The starting design is a nanobody that sits against arsenate reductase from a Chitinophagaceae bacterium, touching it with all three CDR loops and part of the framework.

Target sequence: MTKKNKVDFSFHDYKLEGISEKKLVHWCDQLGWETIFNKRSTTWRELGEAEQNKAVNQSAAIKLMMANNSIIKRPVIEIENRLLVGYNEDEIKRAIK

Starting nanobody: QVQLVESGGGLVQPGGRLRLSCAASGFNLSESLMQWYRQSPGTERELVAAIIPAINIIDYGDSVKGRFTISRDNAKTTVYLEMNSLKPEDTATYYCSAKYRKYEYWGRGTQVTVSS

This is the structural model for those sequences.
Amino acid sequence: MTKKNKVDFSFHDYKLEGISEKKLVHWCDQLGWETIFNKRSTTWRELGEAEQNKAVNQSAAIKLMMANNSIIKRPVIEIENRLLVGYNEDEIKRAIK
Amino acid sequence: QVQLVESGGGLVQPGGRLRLSCAASGFNLSESLMQWYRQSPGTERELVAAIIPAINIIDYGDSVKGRFTISRDNAKTTVYLEMNSLKPEDTATYYCSAKYRKYEYWGRGTQVTVSS
Repeated sequence: MTKKNKVDFSFHDYKLEGISEKKLVHWCDQLGWETIFNKRSTTWRELGEAEQNKAVNQSAAIKLMMANNSIIKRPVIEIENRLLVGYNEDEIKRAIK
Repeated sequence: QVQLVESGGGLVQPGGRLRLSCAASGFNLSESLMQWYRQSPGTERELVAAIIPAINIIDYGDSVKGRFTISRDNAKTTVYLEMNSLKPEDTATYYCSAKYRKYEYWGRGTQVTVSS
């Protein structure tokens, strides 16, 4: 017998599904844009200095991430009341226990 | 509609082996959190094992670590619990659980009894 309950786990694959700006704003409000923004991505490194210099606040960072989804850190996991961004095995293991 | 159906339980001697299966349908297993829980009468449910298939993160409850192995077969949409070196303390009803988006699903459970 399967019992339905309120959902407490989401794995976000926005490279396949895309991402809404509203959702990205929400994530940045929770964690800060610097936590979400992947400066290690190839896309970021290849943007050029003029575009890179724009990444100085949340509004500018969101525009860059909306235009280039690979700059958003992966994975993004929502579990209960937590938002986990980026791969951290120990942190993720603690959240799923 | 989502279904989780456990199978593979039974009576086994201490030191024995069992493999539990959880056949899943109606959701994206690769984007879910899959878990095995167990419960004995008069106790609270205990997490046994968990897997996030998309990134292959696996963890176990302390009491079964090193003896139990969780795995999956995405093509068959099935999660397994391989139980080795079984002890009488492992006697319980074992439940498969899936957390996917805003939903949490449970199977009906399968009984595992470890007795000499």

Residues are numbered sequentially along each chain, not by an antibody scheme. The binder's CDR1 and CDR2 cover a hydrophobic patch formed by target Phe9, Phe11, Tyr87, Ile92 and Ile96, while CDR3 makes backbone hydrogen bonds with target Val7, Asp8 and Phe9. All structures and outcomes here are computed predictions, untested by experiment.

## Step 1

What does Arg101→Thr do in CDR3, where the arginine's backbone hydrogen-bonds to target Asp8 and Phe9?

Predicted binding is about the same, and the start remains the working design. Threonine keeps these bonds, probably because they need no particular side chain.

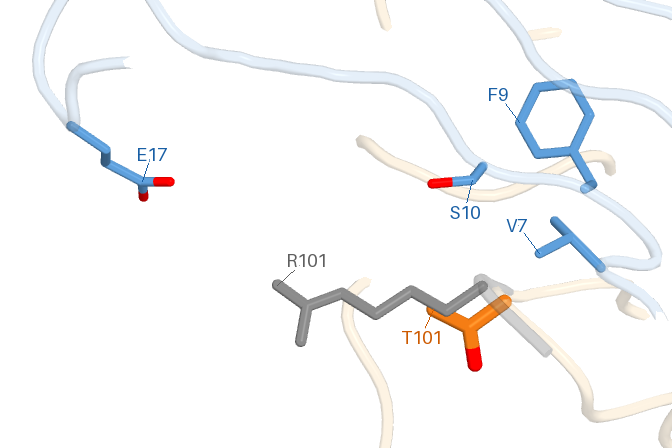
Arg101→Thr near target Val7, Phe9, Ser10 and Glu17, with the old side chain gray, the new one orange and target residues blue. Throughout, dashed lines are the polar contacts of just the one model drawn; the text counts only contacts that most of the models share.

## Step 2

Binder Asp59 lies against target Lys93 and forms a salt bridge with Lys97. What follows from Asp59→Glu?

The variant is predicted to bind more tightly and becomes the working design. Glu59 gives up the salt bridge but touches target Ile96 as well as both lysines, while binder Asp62 now pairs with Lys97. The extra methylene may let the side chain lie better along this surface.

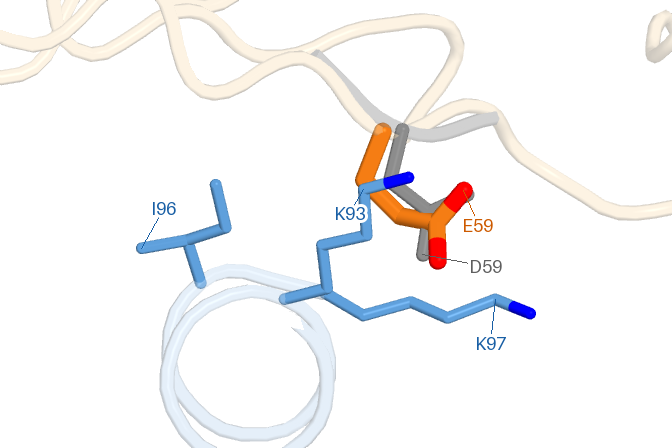
Asp59→Glu beside target Lys93, Ile96 and Lys97.

## Step 3

How do Glu59→Tyr and Tyr103→His fare together, when Glu59 touches target Lys93, Ile96 and Lys97, and binder Tyr103 touches target Met1 and Lys3?

The ranking hardly moves, and neither is kept. Tyr59 retains only Lys97, His103 has no steady contact, and binder Gln35 and Ala50 lose hold of target Ile96. A new salt bridge from binder Lys99 to target Glu80 may offset the losses.

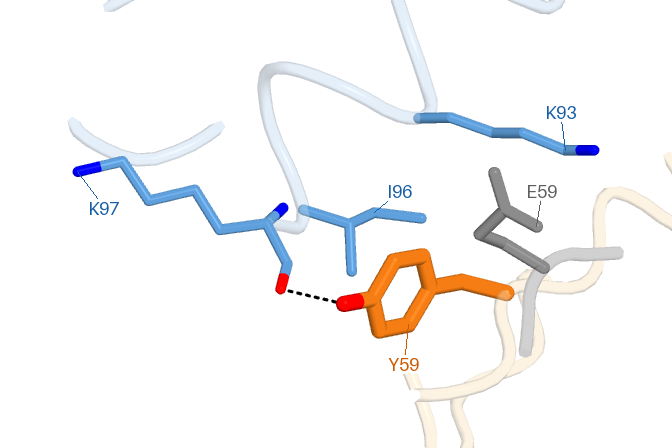
Glu59→Tyr with target Lys93, Ile96 and Lys97.

## Step 4

In CDR2, Ile57 rests on target Tyr87, Glu89 and Ile92. What happens with Ile57→Leu?

The two come out about level in the prediction, so isoleucine stays. Leucine keeps those partners and adds target Lys93, though binder Ile55 loses contact with target Phe11. This site seems to accept either isomer.

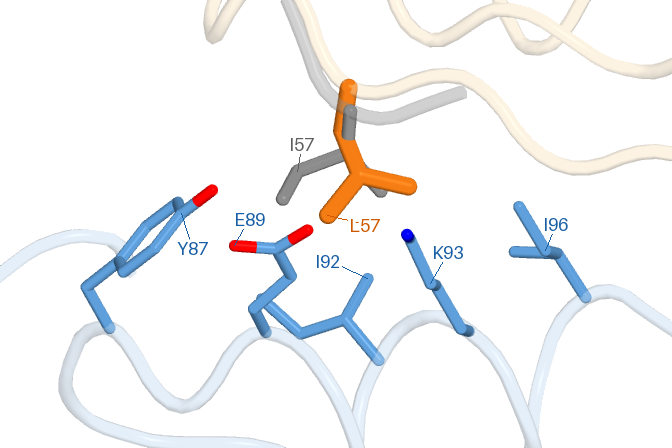
Ile57→Leu among target Tyr87, Glu89, Ile92, Lys93 and Ile96.

## Step 5

What is the effect of Leu33→Phe, at a CDR1 position that nestles against target Phe9 and Ile96?

Predicted binding is weaker, and leucine stays. The ring keeps both contacts and reaches target Ile79, but binder Gln35 loses its hydrogen bond to the Ile96 backbone, and binder Ala50 and Ile52 part from Ile96 and Phe9 respectively. The added bulk probably pushes its neighbors off the patch.

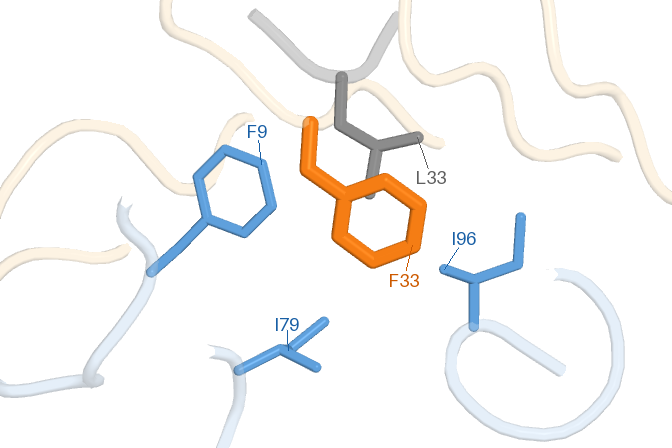
Leu33→Phe with target Phe9, Ile79 and Ile96.

## Step 6

Binder Ser32 and Tyr100 only graze target Phe9, and binder Tyr105 leans on target Met1. What comes of Ser32→Gln, Tyr100→Leu and Tyr105→Asp?

This combination ranks lower and is dropped. Gln32 and Leu100 still just brush Phe9, and Asp105 finds no lasting partner. Binder Arg101 loses its backbone bonds to target Asp8 and Phe9, suggesting that CDR3 has shifted, though no single substitution can be blamed.

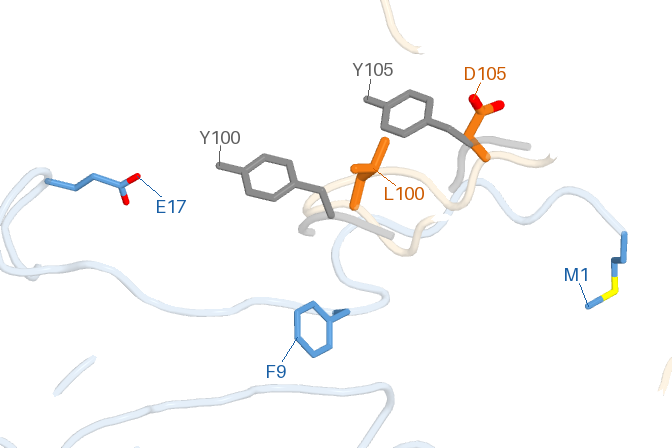
Tyr100→Leu and Tyr105→Asp with target Met1, Phe9 and Glu17.

## Step 7

Binder Glu104 has a backbone bond to target Thr2 and a salt bridge with Lys4, but lies near the like charge of Asp8. How does Glu104→Leu compare?

Predicted binding is essentially unchanged, so glutamate remains. Leucine makes only glancing contact with Thr2 and Lys4. Relief from repulsion may roughly cancel the lost bonds.

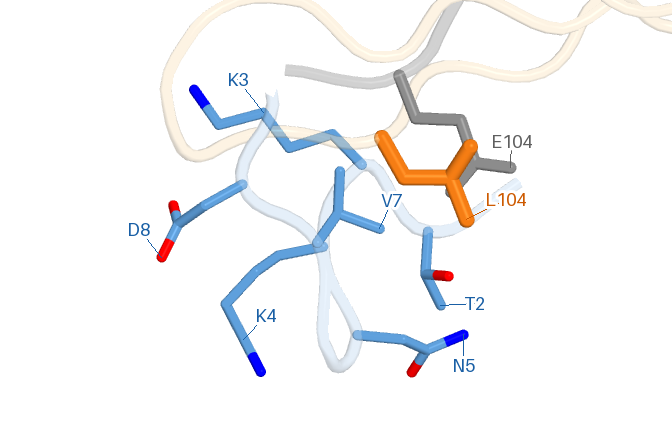
Glu104→Leu near target Thr2, Lys4 and Asp8.

## Step 8

What about Ile52→Val with Ile58→Thr in CDR2, where the first isoleucine presses on target Phe9 and Ile96 and the second skims Lys93?

The pair comes out ahead in the prediction, and both are carried forward. Val52 touches target Phe11 as well as Phe9 and Ile96, while Thr58 lightly brushes Lys93 and Ile96. The smaller valine may seat the loop better on the patch, but the two effects cannot be separated.

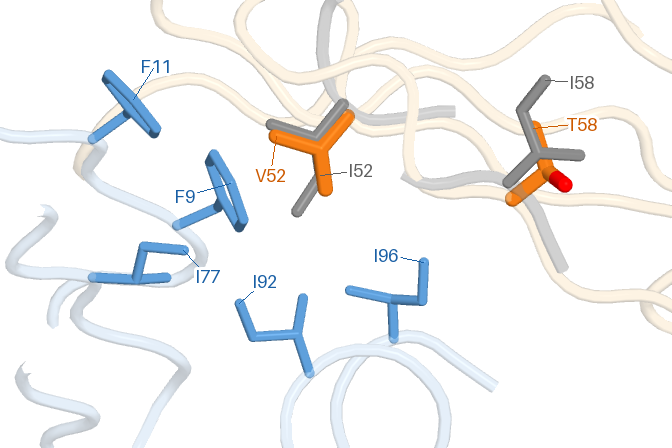
Ile52→Val and Ile58→Thr with target Phe9, Phe11 and Ile96.

## Step 9

Binder Leu33 sits on target Phe9 and Ile96, binder Tyr100 grazes Phe9, and binder Arg101 now supplements its backbone bonds with a salt bridge to target Glu17. What do Leu33→Trp, Tyr100→Ile and Arg101→Ile do?

The variant ranks far lower and is discarded. It cannot be placed reliably on the target, so its contacts are unknown. Crowding by tryptophan would fit step 5, although the CDR3 substitutions may contribute.

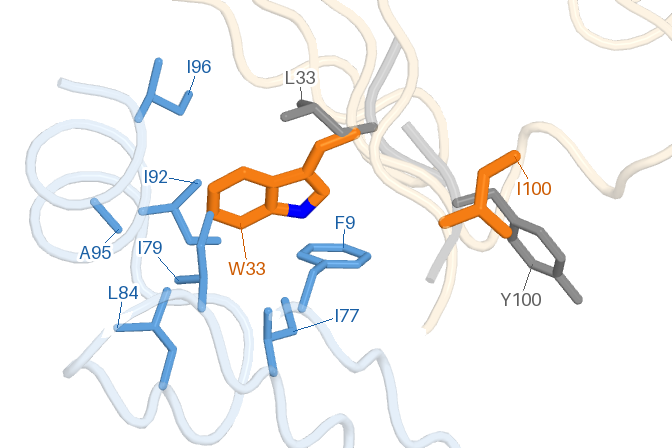
Leu33→Trp and Tyr100→Ile with target Phe9, Ile79 and Ile96.

## Step 10

What if Leu33→Phe, over target Phe9 and Ile96, is paired with Ile57→Val, over target Tyr87, Glu89 and Ile92?

Predicted binding is much weaker, with no dependable pose, and the working design stands. Phenylalanine was already unfavorable alone, and shortening residue 57 may remove further hydrophobic support.

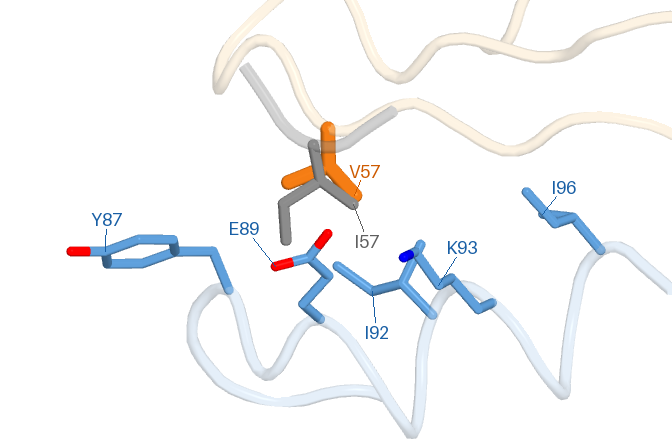
Ile57→Val near target Tyr87, Glu89 and Ile92.

## Step 11

Binder Ser32 skims target Phe9, binder Ala54 meets target Phe11, and binder Glu59 lies on target Ile96 and Lys97. Where do Ser32→Met, Ala54→Ile and Glu59→His lead?

The design falls far behind in the prediction, and none is kept. No trustworthy arrangement emerges, so contacts cannot explain the drop. All three side chains grow, which might obstruct a close fit.

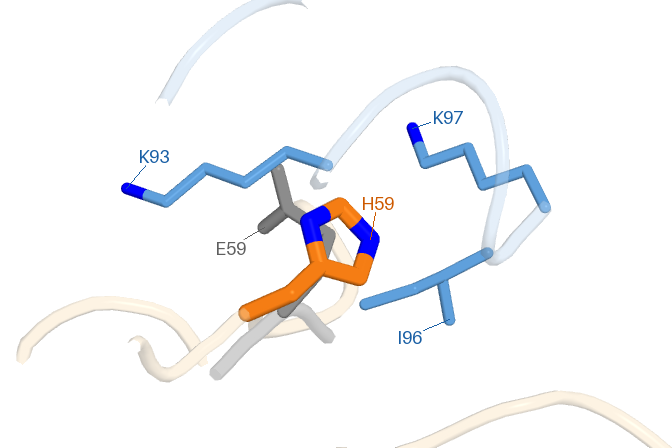
Glu59→His beside target Lys93, Ile96 and Lys97.

## Step 12

How does Ala54→Arg fare alone, given the alanine's contact with target Phe11?

It is predicted to bind more weakly, so alanine stays. Arginine keeps the Phe11 contact and adds a salt bridge to target Asp13, so the contacts do not account for the result. Confining and partly desolvating a long, charged side chain may cost more than the bridge returns.

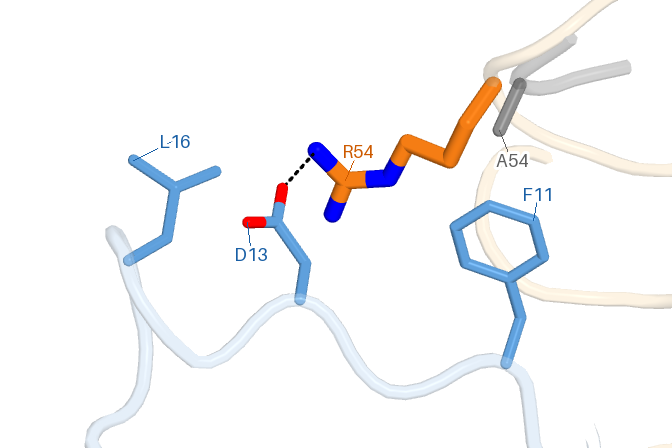
Ala54→Arg with target Phe11, Asp13 and Leu16.

## Step 13

Binder Glu31 lies near the like charge of target Glu17, binder Lys99 touches target Asp8, and binder Tyr103 rests on target Met1 and Lys3. What results from Glu31→Leu, Lys99→Arg and Tyr103→Asp?

Predicted binding is stronger, and all three enter the working design. Leu31 settles against target Phe11 and Asp13, Arg99 forms a salt bridge with Asp8, and Asp103 scarcely reaches that same aspartate. Trading repulsion for packing and adding a charge pair could both help, but neither is tested alone.

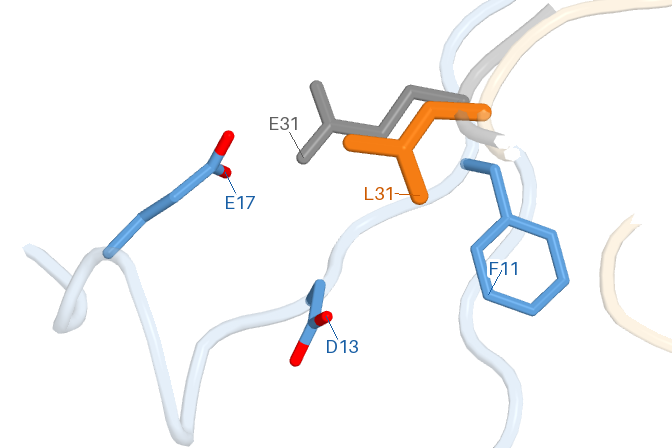
Glu31→Leu near target Phe11, Asp13 and Glu17.

## Step 14

What happens when Leu33→Tyr, at target Phe9 and Ile96, joins Ala54→Ile, at target Phe11, and Glu59→Asp, at target Lys93, Ile96 and Lys97?

The result ranks much lower and is set aside, its position on the target uncertain. Larger residues at 33 and 54 and aspartate at 59 have each fared worse in single comparisons, so several penalties may be adding up.

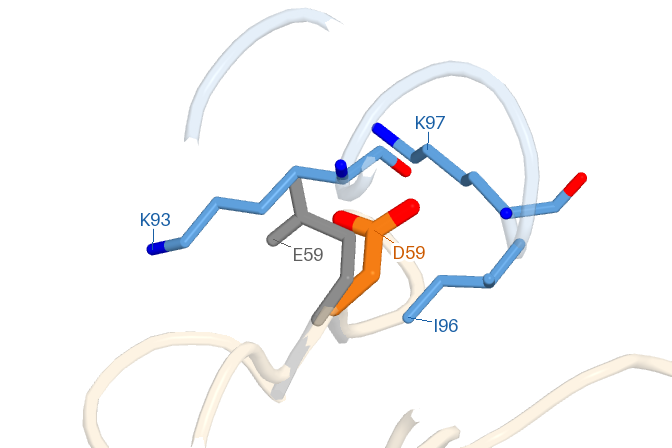
Glu59→Asp, laid onto the earlier design's pose, with target Lys93, Ile96 and Lys97.

## Step 15

Binder Leu31 touches target Phe11 and Asp13, and binder Glu59 spans target Lys93, Ile96 and Lys97. What do the reversions Leu31→Glu and Glu59→Asp do?

They come out behind in the prediction and are not adopted. Glu31 faces the negative charges of target Asp13 and Glu17, while Asp59 regains its salt bridge to Lys97 but loses Ile96. Repulsion and lost packing probably outweigh the restored bridge.

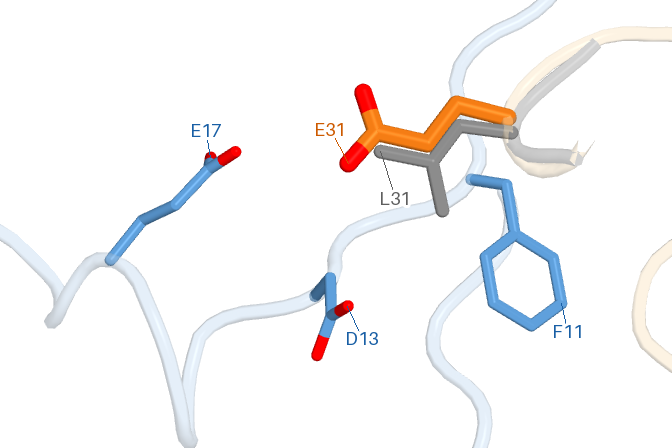
Leu31→Glu with target Phe11, Asp13 and Glu17.

## Step 16

Binder Thr58 only brushes target Lys93 and Ile96, as binder Tyr100 does target Phe9. How do Thr58→Leu and Tyr100→Asn turn out?

The variant is predicted to bind far more weakly, and both are rejected. No reliable pose is found, and such light contacts do not explain the loss. One or both of the replaced residues may support the binder's own loop shape.

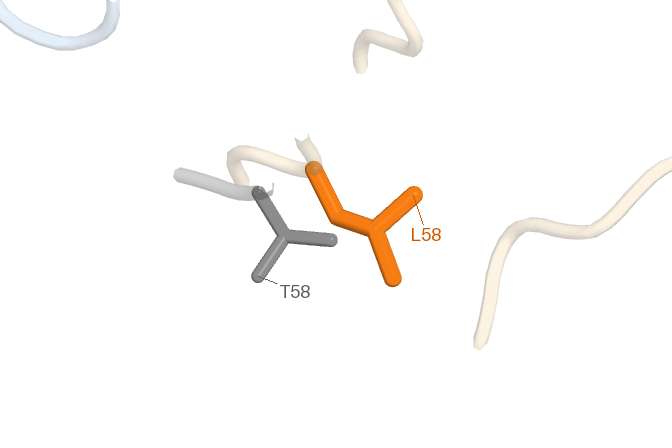
Thr58→Leu, with no target residue close enough to be drawn.

## Step 17

What of swapping isomers, with Leu33→Ile against target Phe9 and Ile96, and Ile57→Leu against target Tyr87, Glu89 and Ile92?

This pair ranks far lower, yields no convincing placement and is not kept. Since Ile57→Leu made little difference in an earlier design, suspicion falls on position 33, where shape may matter as well as size. A joint effect remains possible.

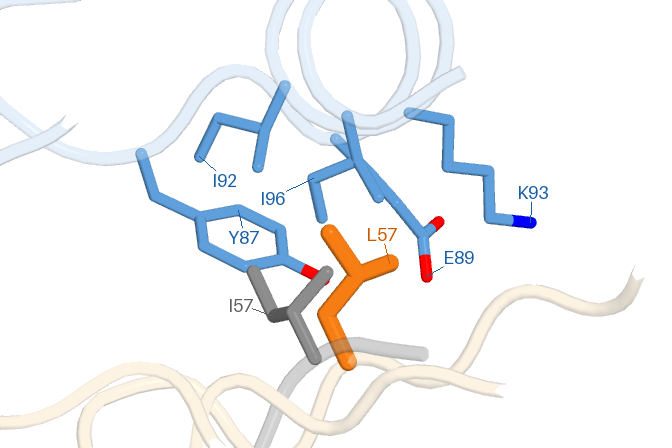
Ile57→Leu beside target Tyr87, Glu89 and Ile92.

## What the predictions favor

The best design overall is the one from step 13: QVQLVESGGGLVQPGGRLRLSCAASGFNLSLSLMQWYRQSPGTERELVAAIVPAINITEYGDSVKGRFTISRDNAKTTVYLEMNSLKPEDTATYYCSARYRKDEYWGRGTQVTVSS

It carries Glu31→Leu, Ile52→Val, Ile58→Thr, Asp59→Glu, Lys99→Arg and Tyr103→Asp. It is predicted to bind far more tightly than the start, and its interface is modelled with moderate confidence.

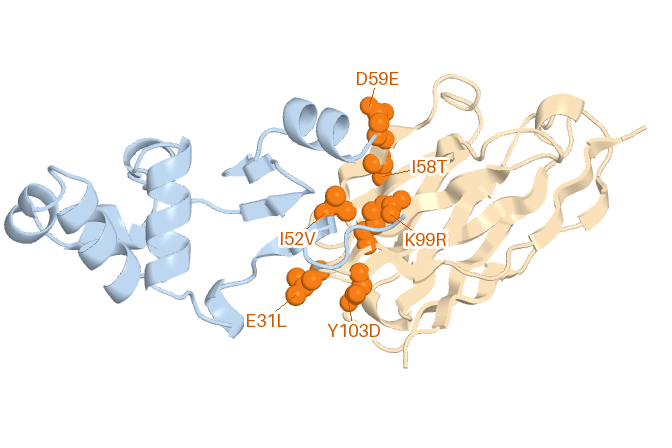
The whole final complex, with the target pale blue, the binder pale orange and side chains that differ from the start as orange spheres.

The predictions favor compact aliphatic side chains over the target's hydrophobic patch: leucine at binder position 33, valine at 52, alanine at 54, isoleucine at 55, and isoleucine or leucine at 57. Near target Ile96 and Lys97, they prefer glutamate to aspartate at 59, with binder Gln35 and Asp62 supplying polar contacts. Along the target's acidic stretch, the best design has uncharged Leu31 by Asp13, Arg99 paired with Asp8, and backbone bonds from position 101, which threonine can also make. The support for Leu31, Val52 and Arg99 comes only from combined substitutions.

The predictions argue against an acid at 31, a bulky residue at 54, and aromatic or beta-branched replacements for Leu33. They also suggest leaving binder Tyr100 alone: it hardly meets the target, yet every variant that replaces it, always alongside other substitutions, ranks lower.